# Antibody variants against toxin Y4kP

The target is toxin Y4kP from Gammaproteobacteria.

Target sequence: MLIFWLEAAELDAIEILEYIAQDNITAAYGVYEAIQQQVNHLAEHPKLGRIRRVKGTRELVISGTPYIVAYRVMGEIIQILRILHGAQKWERQFLS

Starting antibody Fv, numbered sequentially along each chain: VH: QITLKESGPTLVKPTQTLTLTCTVSGFSVAEKAVHWIRQPPGKALEWLGVIHYDGKKRYNAAFMSRLTITKDNSKNQVVLTMNNMDPVDTATYYCARRLGWPSGFGYWGQGTLVTVSS VL: DIQMTQSPSSLSASVGDRVTITCKASQDDAIFLAWYQQKPGKAPKLLIYDASKLQTGVPDRFSGSGYGTDFTFTISSLQPEDIATYFCQQYKFYPPTFGQGTKLEIK

Backbone model:
Amino acid sequence: MLIFWLEAAELDAIEILEYIAQDNITAAYGVYEAIQQQVNHLAEHPKLGRIRRVKGTRELVISGTPYIVAYRVMGEIIQILRILHGAQKWERQFLS
Amino acid sequence: QITLKESGPTLVKPTQTLTLTCTVSGFSVAEKAVHWIRQPPGKALEWLGVIHYDGKKRYNAAFMSRLTITKDNSKNQVVLTMNNMDPVDTATYYCARRLGWPSGFGYWGQGTLVTVSS
Amino acid sequence: DIQMTQSPSSLSASVGDRVTITCKASQDDAIFLAWYQQKPGKAPKLLIYDASKLQTGVPDRFSGSGYGTDFTFTISSLQPEDIATYFCQQYKFYPPTFGQGTKLEIK
């Protein structure tokens, strides 16, 4: 399956990396690699994330980080919607 | 199949305004950012600016006083406008999209050479 | 702005040679680095992203490494079709900036 990142999710990821890199650039790279690696597993395991709050979406917990990837399976495409800190509210991030 | 294609004039006189259009297919400009990058003959690539999915823009400080990037989501087009052209602005102009985040530019238009001369 | 300095500016090598090009960023933190191939009259083609990751469809004779300010691009066994100019690019900070390129020729 093909993974397609919406820019909203790309900007979430960049903001997270910039935040972490202010104090620890090595940790920022670790988070970057974790997100990329675990999201890429969705290409072969599209239902790995849990069905959650917003109808039609799934959440993948990124192991070793406090981050959650929101995504949607659409035919042969997996859309990466947002990246959230585990404590963030969901509903306002899928209003589009 | 993702494609980007630049169109517009290839010859512009000094002081005139350049307008280039990037026509995109294979993805929506409402979902992905589109960047403008130029290459003067024999020189390094220069990033000009970006328009984001939501219409927010960022410009290279070196060009920002004369640069405008806009888009039309319904036509899937991004427009570069550059005022007060000078012979040093002679370059091949590209629109491009990043491969992913954060990454380099994985998708490029073929480019259009714009010559600025009297 | 982050300045990207490439070495060498040009080089000539034989088919089968190992070719190495370096790129140095003017500030610590240019960790998101790409390498491009550009042939005359063509747009750049992305070969390597994230310093070391090979783009899909790119032959595995191309590789990249580096962290911090010093980055290396390698062609393990030069082929005739590899004649091109090669550029590095940082994409951590705005504006993204490019090296001036290394022109590669075959003897």

All structures and outcomes here reflect how a prediction model sees the interface, and none comes from an experiment.

## 1. What does heavy Ala33Ser do?

The variant is predicted to bind far better than the start. In CDR-H1, alanine hydrogen-bonds to target Glu7 through its backbone alone. Serine keeps that bond and adds another with its hydroxyl, a good partner for a carboxylate.

Heavy Arg58 and Arg98 also gain salt bridges to target Glu18 and Glu7, respectively, while heavy Glu31 loses its hold on target Phe4, Leu6 and Glu7. Some of the benefit may therefore come from a shift in the fit. This variant becomes the template, the best design so far, on which the next replacement is made.

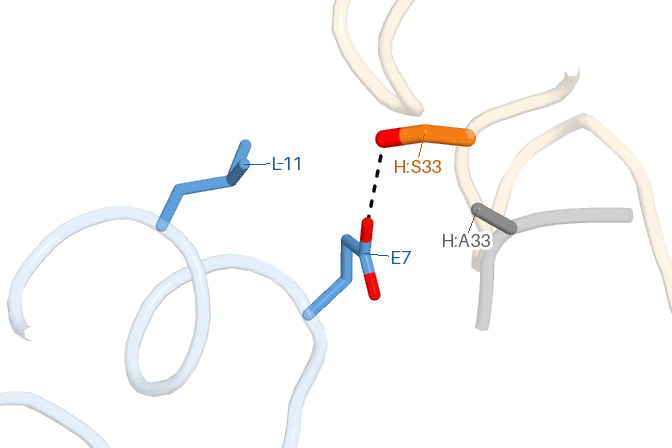
Heavy Ala33Ser beside target Glu7 and Leu11, with the old side chain gray, the new one orange and target residues blue. The close-ups each come from a single predicted structure, whose polar contacts are dashed; the text counts only contacts that most of the models share.

## 2. How does light Asp50Asn fare?

It is a far poorer predicted binder than the template and is set aside. Asp50, in CDR-L2, hydrogen-bonds to target Tyr32. Asparagine is similar in size but neutral, so the charge may matter for accepting a bond from the tyrosine hydroxyl. The model cannot place this variant reliably, which leaves that explanation tentative.

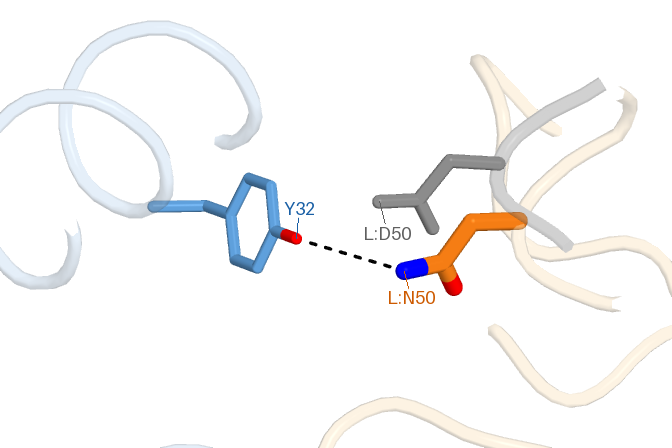
Light Asp50Asn with target Tyr32.

## 3. What follows from light Tyr94His?

By the model, the variant is more likely to bind, and it becomes the template. Tyr94, in CDR-L3, only grazes target Ile14 and Glu18, and the smaller histidine grazes just Glu18. Nearby, light Lys92 gains packing against target Leu17, while light Phe93 loses contact with target Ala21 and Gln22. The benefit may be indirect, since histidine's own contacts do not explain it.

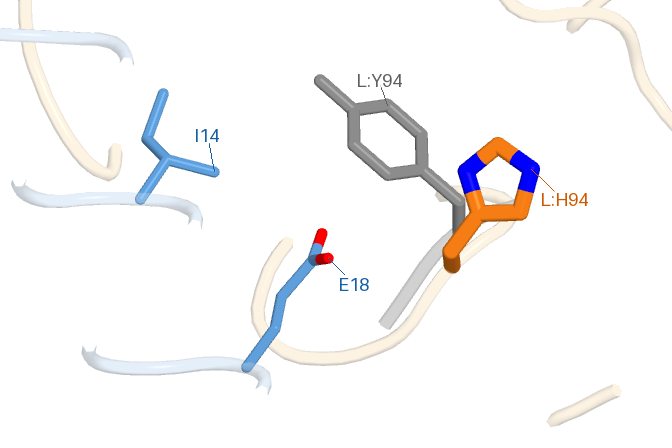
Light Tyr94His near target Ile14 and Glu18.

## 4. What is the effect of heavy Trp101Phe?

Predicted binding is far worse, so tryptophan stays. From CDR-H3, its double ring lies against target Trp5, Glu10, Ala13, Ile14, Leu17, Tyr32, Ile35 and Gln36, and its backbone hydrogen-bonds to Gln36. Phenylalanine loses that bond and the contacts with Ile14 and Ile35, while heavy Pro102 parts from target Leu17. This template appears to depend on the larger ring to cover a mostly hydrophobic patch.

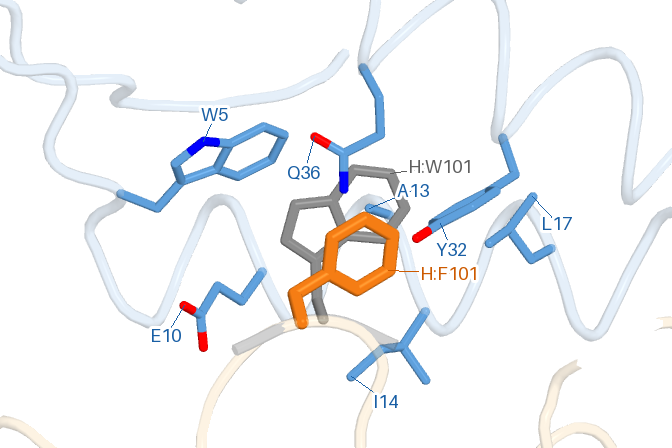
Heavy Trp101Phe among target Trp5, Glu10, Ala13, Ile14, Leu17, Tyr32 and Gln36.

## 5. How does light Asp50Glu compare?

The model finds this variant far less likely to bind, and the template is unchanged. Glutamate keeps the charge and the hydrogen bond to target Tyr32, and also rests against that residue. However, heavy Arg98 loses contact with target Ile14. Heavy Trp101 loses target Ile35, and its backbone bond moves from target Gln36 to Glu10. The extra methylene may disturb the surrounding fit. Together with trial 2, this suggests that both length and charge matter here.

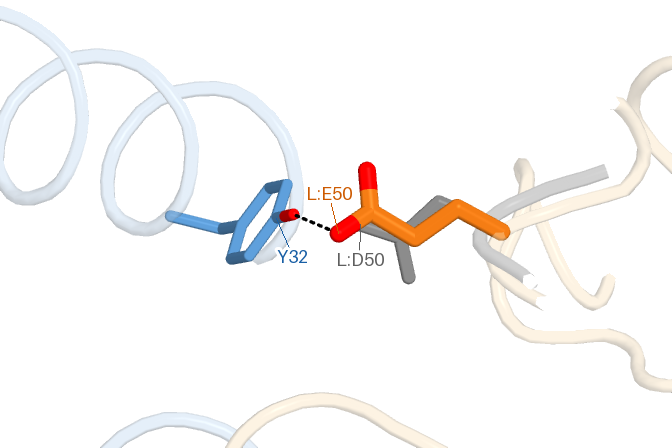
Light Asp50Glu beside target Tyr32.

## 6. What happens with heavy Tyr53Lys?

The variant is predicted to bind far worse and is dropped. Tyr53, in CDR-H2, lies against target Glu7, Ala8 and Leu11. A flexible, charged lysine probably cannot stand in for that broad ring, even with a glutamate nearby. Its actual contacts are uncertain because the model finds no dependable arrangement for the complex.

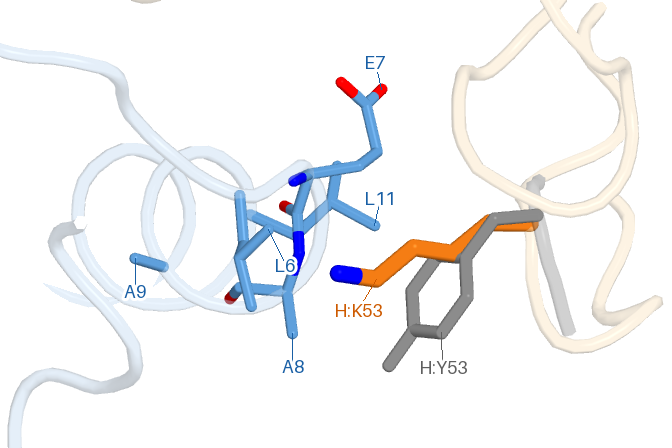
Heavy Tyr53Lys laid onto the template's pose, with target Leu6, Glu7, Ala8, Ala9 and Leu11.

## 7. What does light Lys92Ile do?

It gives a better predicted binder, which becomes the template. Lys92, in CDR-L3, contacts target Leu17, Ala21 and Ile25 and hydrogen-bonds to the Leu17 backbone. Isoleucine keeps only the packing against Leu17 and Ile25, while light Phe93 regains target Ala21. Heavy Trp101 also loses its backbone bond to target Gln36. Placing a branched hydrocarbon instead of a charge on this nonpolar surface plausibly outweighs the lost bonds.

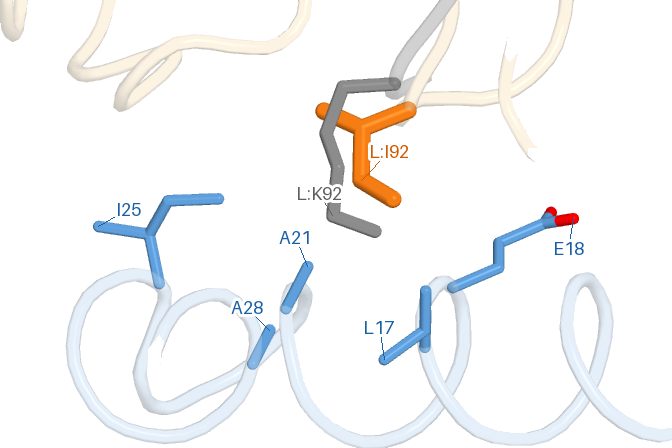
Light Lys92Ile with target Leu17, Glu18, Ala21, Ile25 and Ala28.

## 8. How does light Asp29Tyr fare?

Predicted binding is about the same, so the template keeps aspartate. Either residue at this CDR-L1 position merely brushes target Ile25, and a new contact between light Ile92 and target Ala21 brings no clear benefit. The position seems too peripheral for this change in size and charge to matter.

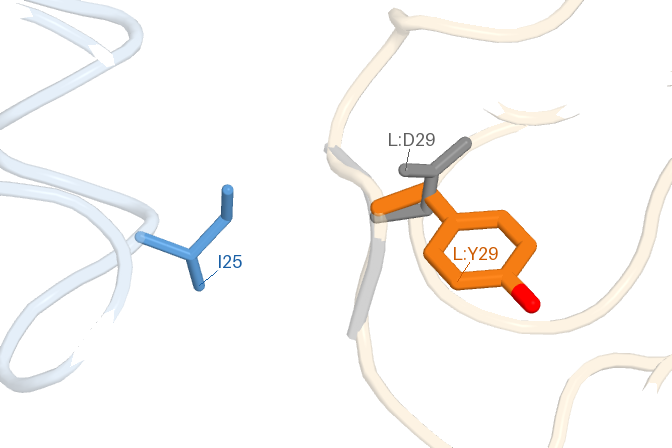
Light Asp29Tyr near target Ile25.

## 9. What follows from heavy Glu31Asp?

The variant is about as likely to bind, by the model, and is not carried forward. Glu31, in CDR-H1, gave up its close contacts in trial 1 and now only skims target Glu7. Aspartate does the same with a shorter side chain, so there is probably little to gain or lose.

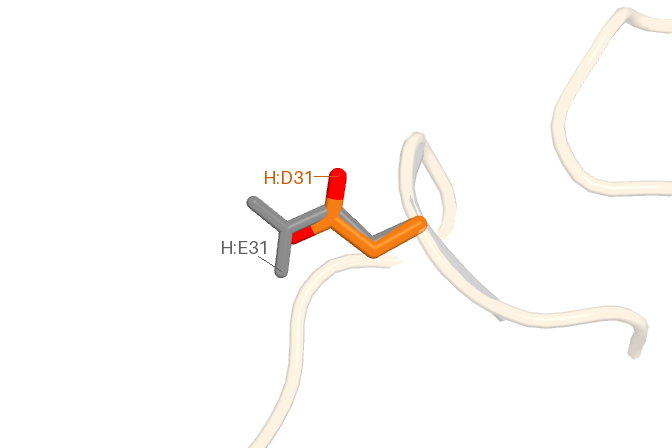
Heavy Glu31Asp, with no target residue close enough to be drawn.

## 10. What is the effect of heavy His52Ala?

The result is a comparable predicted binder, and histidine stays. His52, in CDR-H2, rests against target Leu11, which alanine hardly reaches. That contact appears dispensable, perhaps because neighboring heavy Tyr53 also covers Leu11.

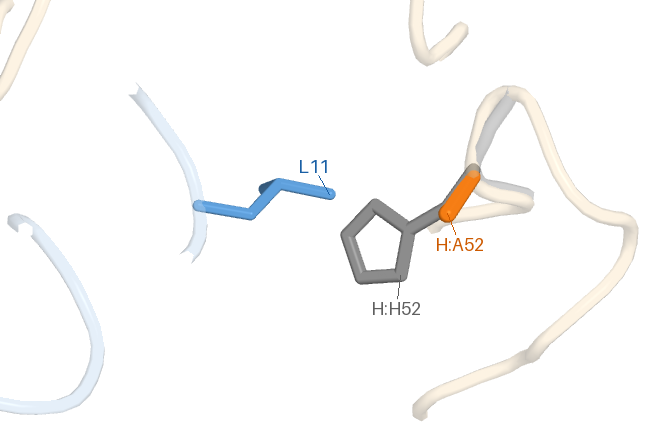
Heavy His52Ala beside target Leu11.

## 11. What does heavy Trp101Phe do on the current template?

The variant is predicted to bind about as well as the template, which keeps tryptophan. Phenylalanine holds target Trp5, Glu10, Ala13, Ile14, Tyr32 and Gln36 but loses Leu17 and Ile35.

The same replacement is very costly in trial 4, and the two templates differ only by light Lys92Ile. This time the Ile14 contact survives, heavy Pro102 stays on target Leu17, and there is no backbone bond to Gln36 to lose. Light Ile92 may steady the interface enough to tolerate a smaller ring. An outcome on one template need not hold on another.

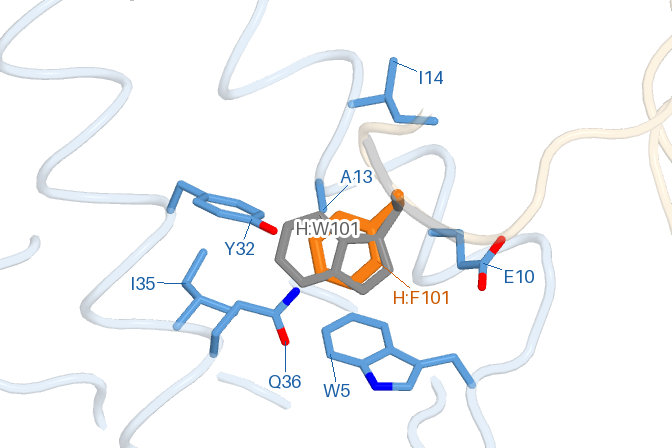
Heavy Trp101Phe among target Trp5, Glu10, Ala13, Ile14, Tyr32, Ile35 and Gln36.

## 12. How does light Phe32Leu compare?

It is a poorer predicted binder, so phenylalanine remains. In CDR-L1, the ring spans target Ile25, Tyr29 and Tyr32, whereas leucine reaches only Tyr32. Light Ala30 also loses target Ile25 and Tyr29, and heavy Pro102 loses target Leu17. New contacts elsewhere, including a backbone bond from heavy Trp101 to target Glu10, do not compensate. Both side chains are hydrophobic, so the ring's breadth is probably what counts.

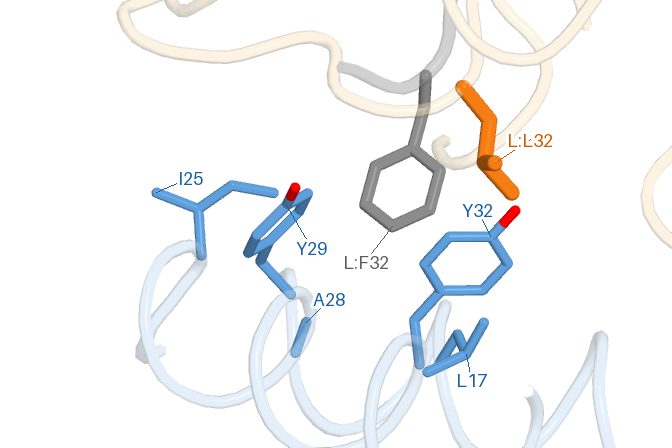
Light Phe32Leu with target Leu17, Ile25, Ala28, Tyr29 and Tyr32.

## 13. What happens with light Ile31Thr?

The model sees little change in the likelihood of binding, and the template stands. Both residues at this CDR-L1 position lean against target Tyr29. Threonine is beta-branched like isoleucine, which may preserve enough of the shape despite its polar hydroxyl. Heavy Lys32 gains a contact with target Glu7, without evident benefit.

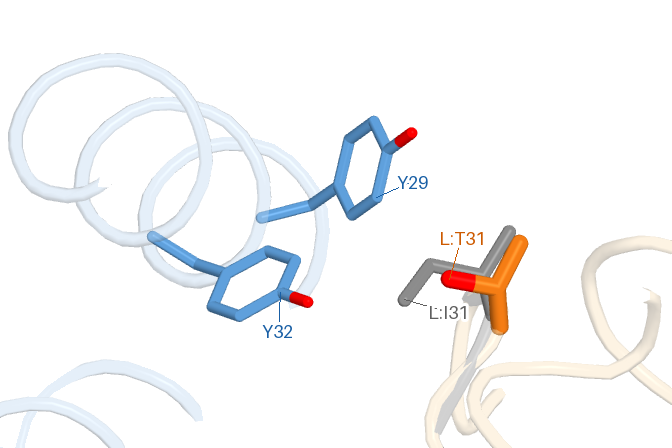
Light Ile31Thr near target Tyr29 and Tyr32.

## 14. How does heavy Trp101Met fare?

Predicted binding stays roughly level, and the replacement is not kept. Methionine contacts target Trp5, Ala13, Tyr32 and Gln36, giving up tryptophan's contacts with Glu10, Ile14, Leu17 and Ile35. On this template, a flexible hydrophobic chain covering part of the patch seems sufficient, even without a ring.

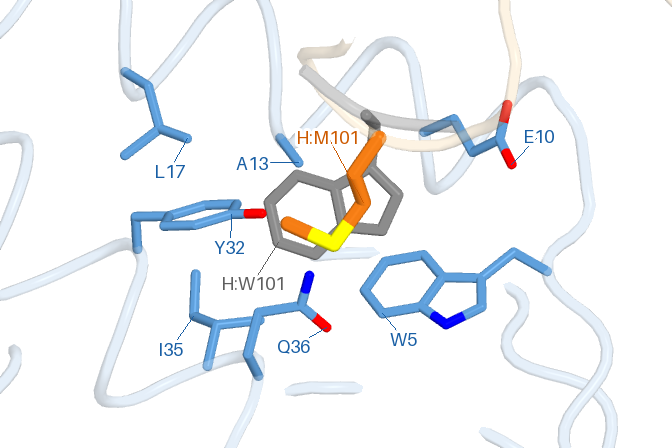
Heavy Trp101Met among target Trp5, Glu10, Ala13, Leu17, Tyr32, Ile35 and Gln36.

## 15. What follows from heavy Gly100Thr?

The variant is predicted to bind about equally well, so glycine stays. Either residue at this CDR-H3 position makes only glancing contact with target Glu10. The loop apparently has room for a branched side chain but gains nothing from it.

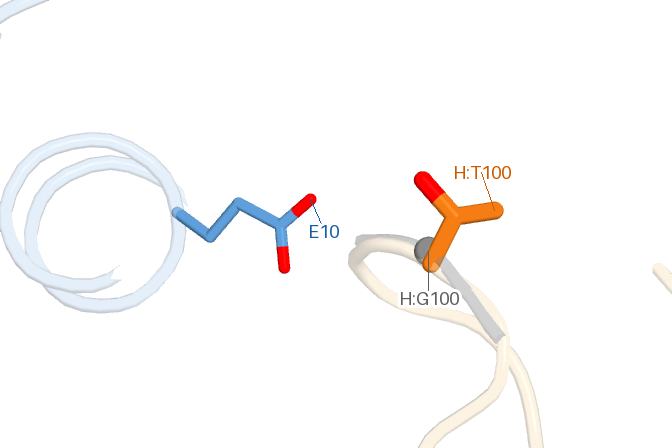
Heavy Gly100Thr near target Glu10.

## The resulting design

The best design overall is the template from trial 7, combining heavy Ala33Ser with light Lys92Ile/Tyr94His. It is predicted to bind far better than the start, and the model is confident in its interface.

Final sequence: VH: QITLKESGPTLVKPTQTLTLTCTVSGFSVAEKSVHWIRQPPGKALEWLGVIHYDGKKRYNAAFMSRLTITKDNSKNQVVLTMNNMDPVDTATYYCARRLGWPSGFGYWGQGTLVTVSS VL: DIQMTQSPSSLSASVGDRVTITCKASQDDAIFLAWYQQKPGKAPKLLIYDASKLQTGVPDRFSGSGYGTDFTFTISSLQPEDIATYFCQQYIFHPPTFGQGTKLEIK

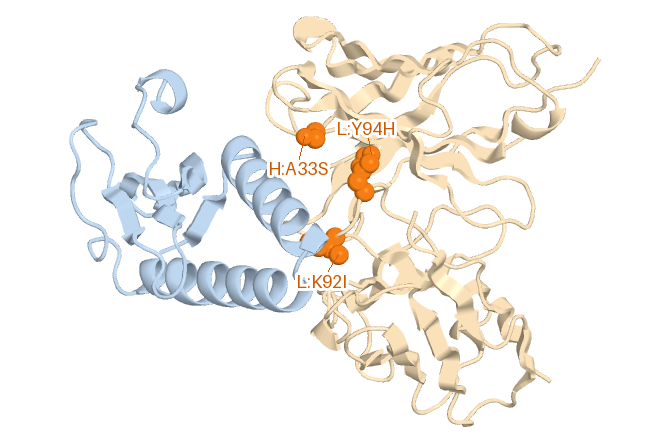
The whole final complex, with the target pale blue, the binder pale orange and side chains that differ from the start as orange spheres.

## What this target wants from a binder

Along the target's acidic stretch, the predictions favor hydrogen-bond donors and positive charges. Heavy Ser33 bonds to target Glu7, heavy Arg98 pairs with target Glu7 and Glu10, and heavy Arg58 pairs with target Glu18, although no trial tests either arginine. At heavy position 53, tyrosine is favored for covering target Glu7, Ala8 and Leu11.

On the target's nonpolar surface, the predictions favor hydrophobic side chains of suitable shape. Light Ile92 meets target Leu17 and Ile25, and the ring of light Phe32 spans target Ile25, Tyr29 and Tyr32. Heavy position 101 covers the patch around target Trp5, Ala13 and Tyr32. Tryptophan is the safest choice there, with phenylalanine and methionine tolerated on the template carrying light Ile92.

The predictions also favor the short carboxylate of light Asp50 as the partner for target Tyr32, and histidine over tyrosine at light position 94. Heavy positions 31, 52 and 100 and light positions 29 and 31 each tolerate the replacement tried. By the model, the choices to avoid are asparagine or glutamate at light 50, leucine at light 32, lysine at heavy 53, and lysine at light 92, especially alongside phenylalanine at heavy 101.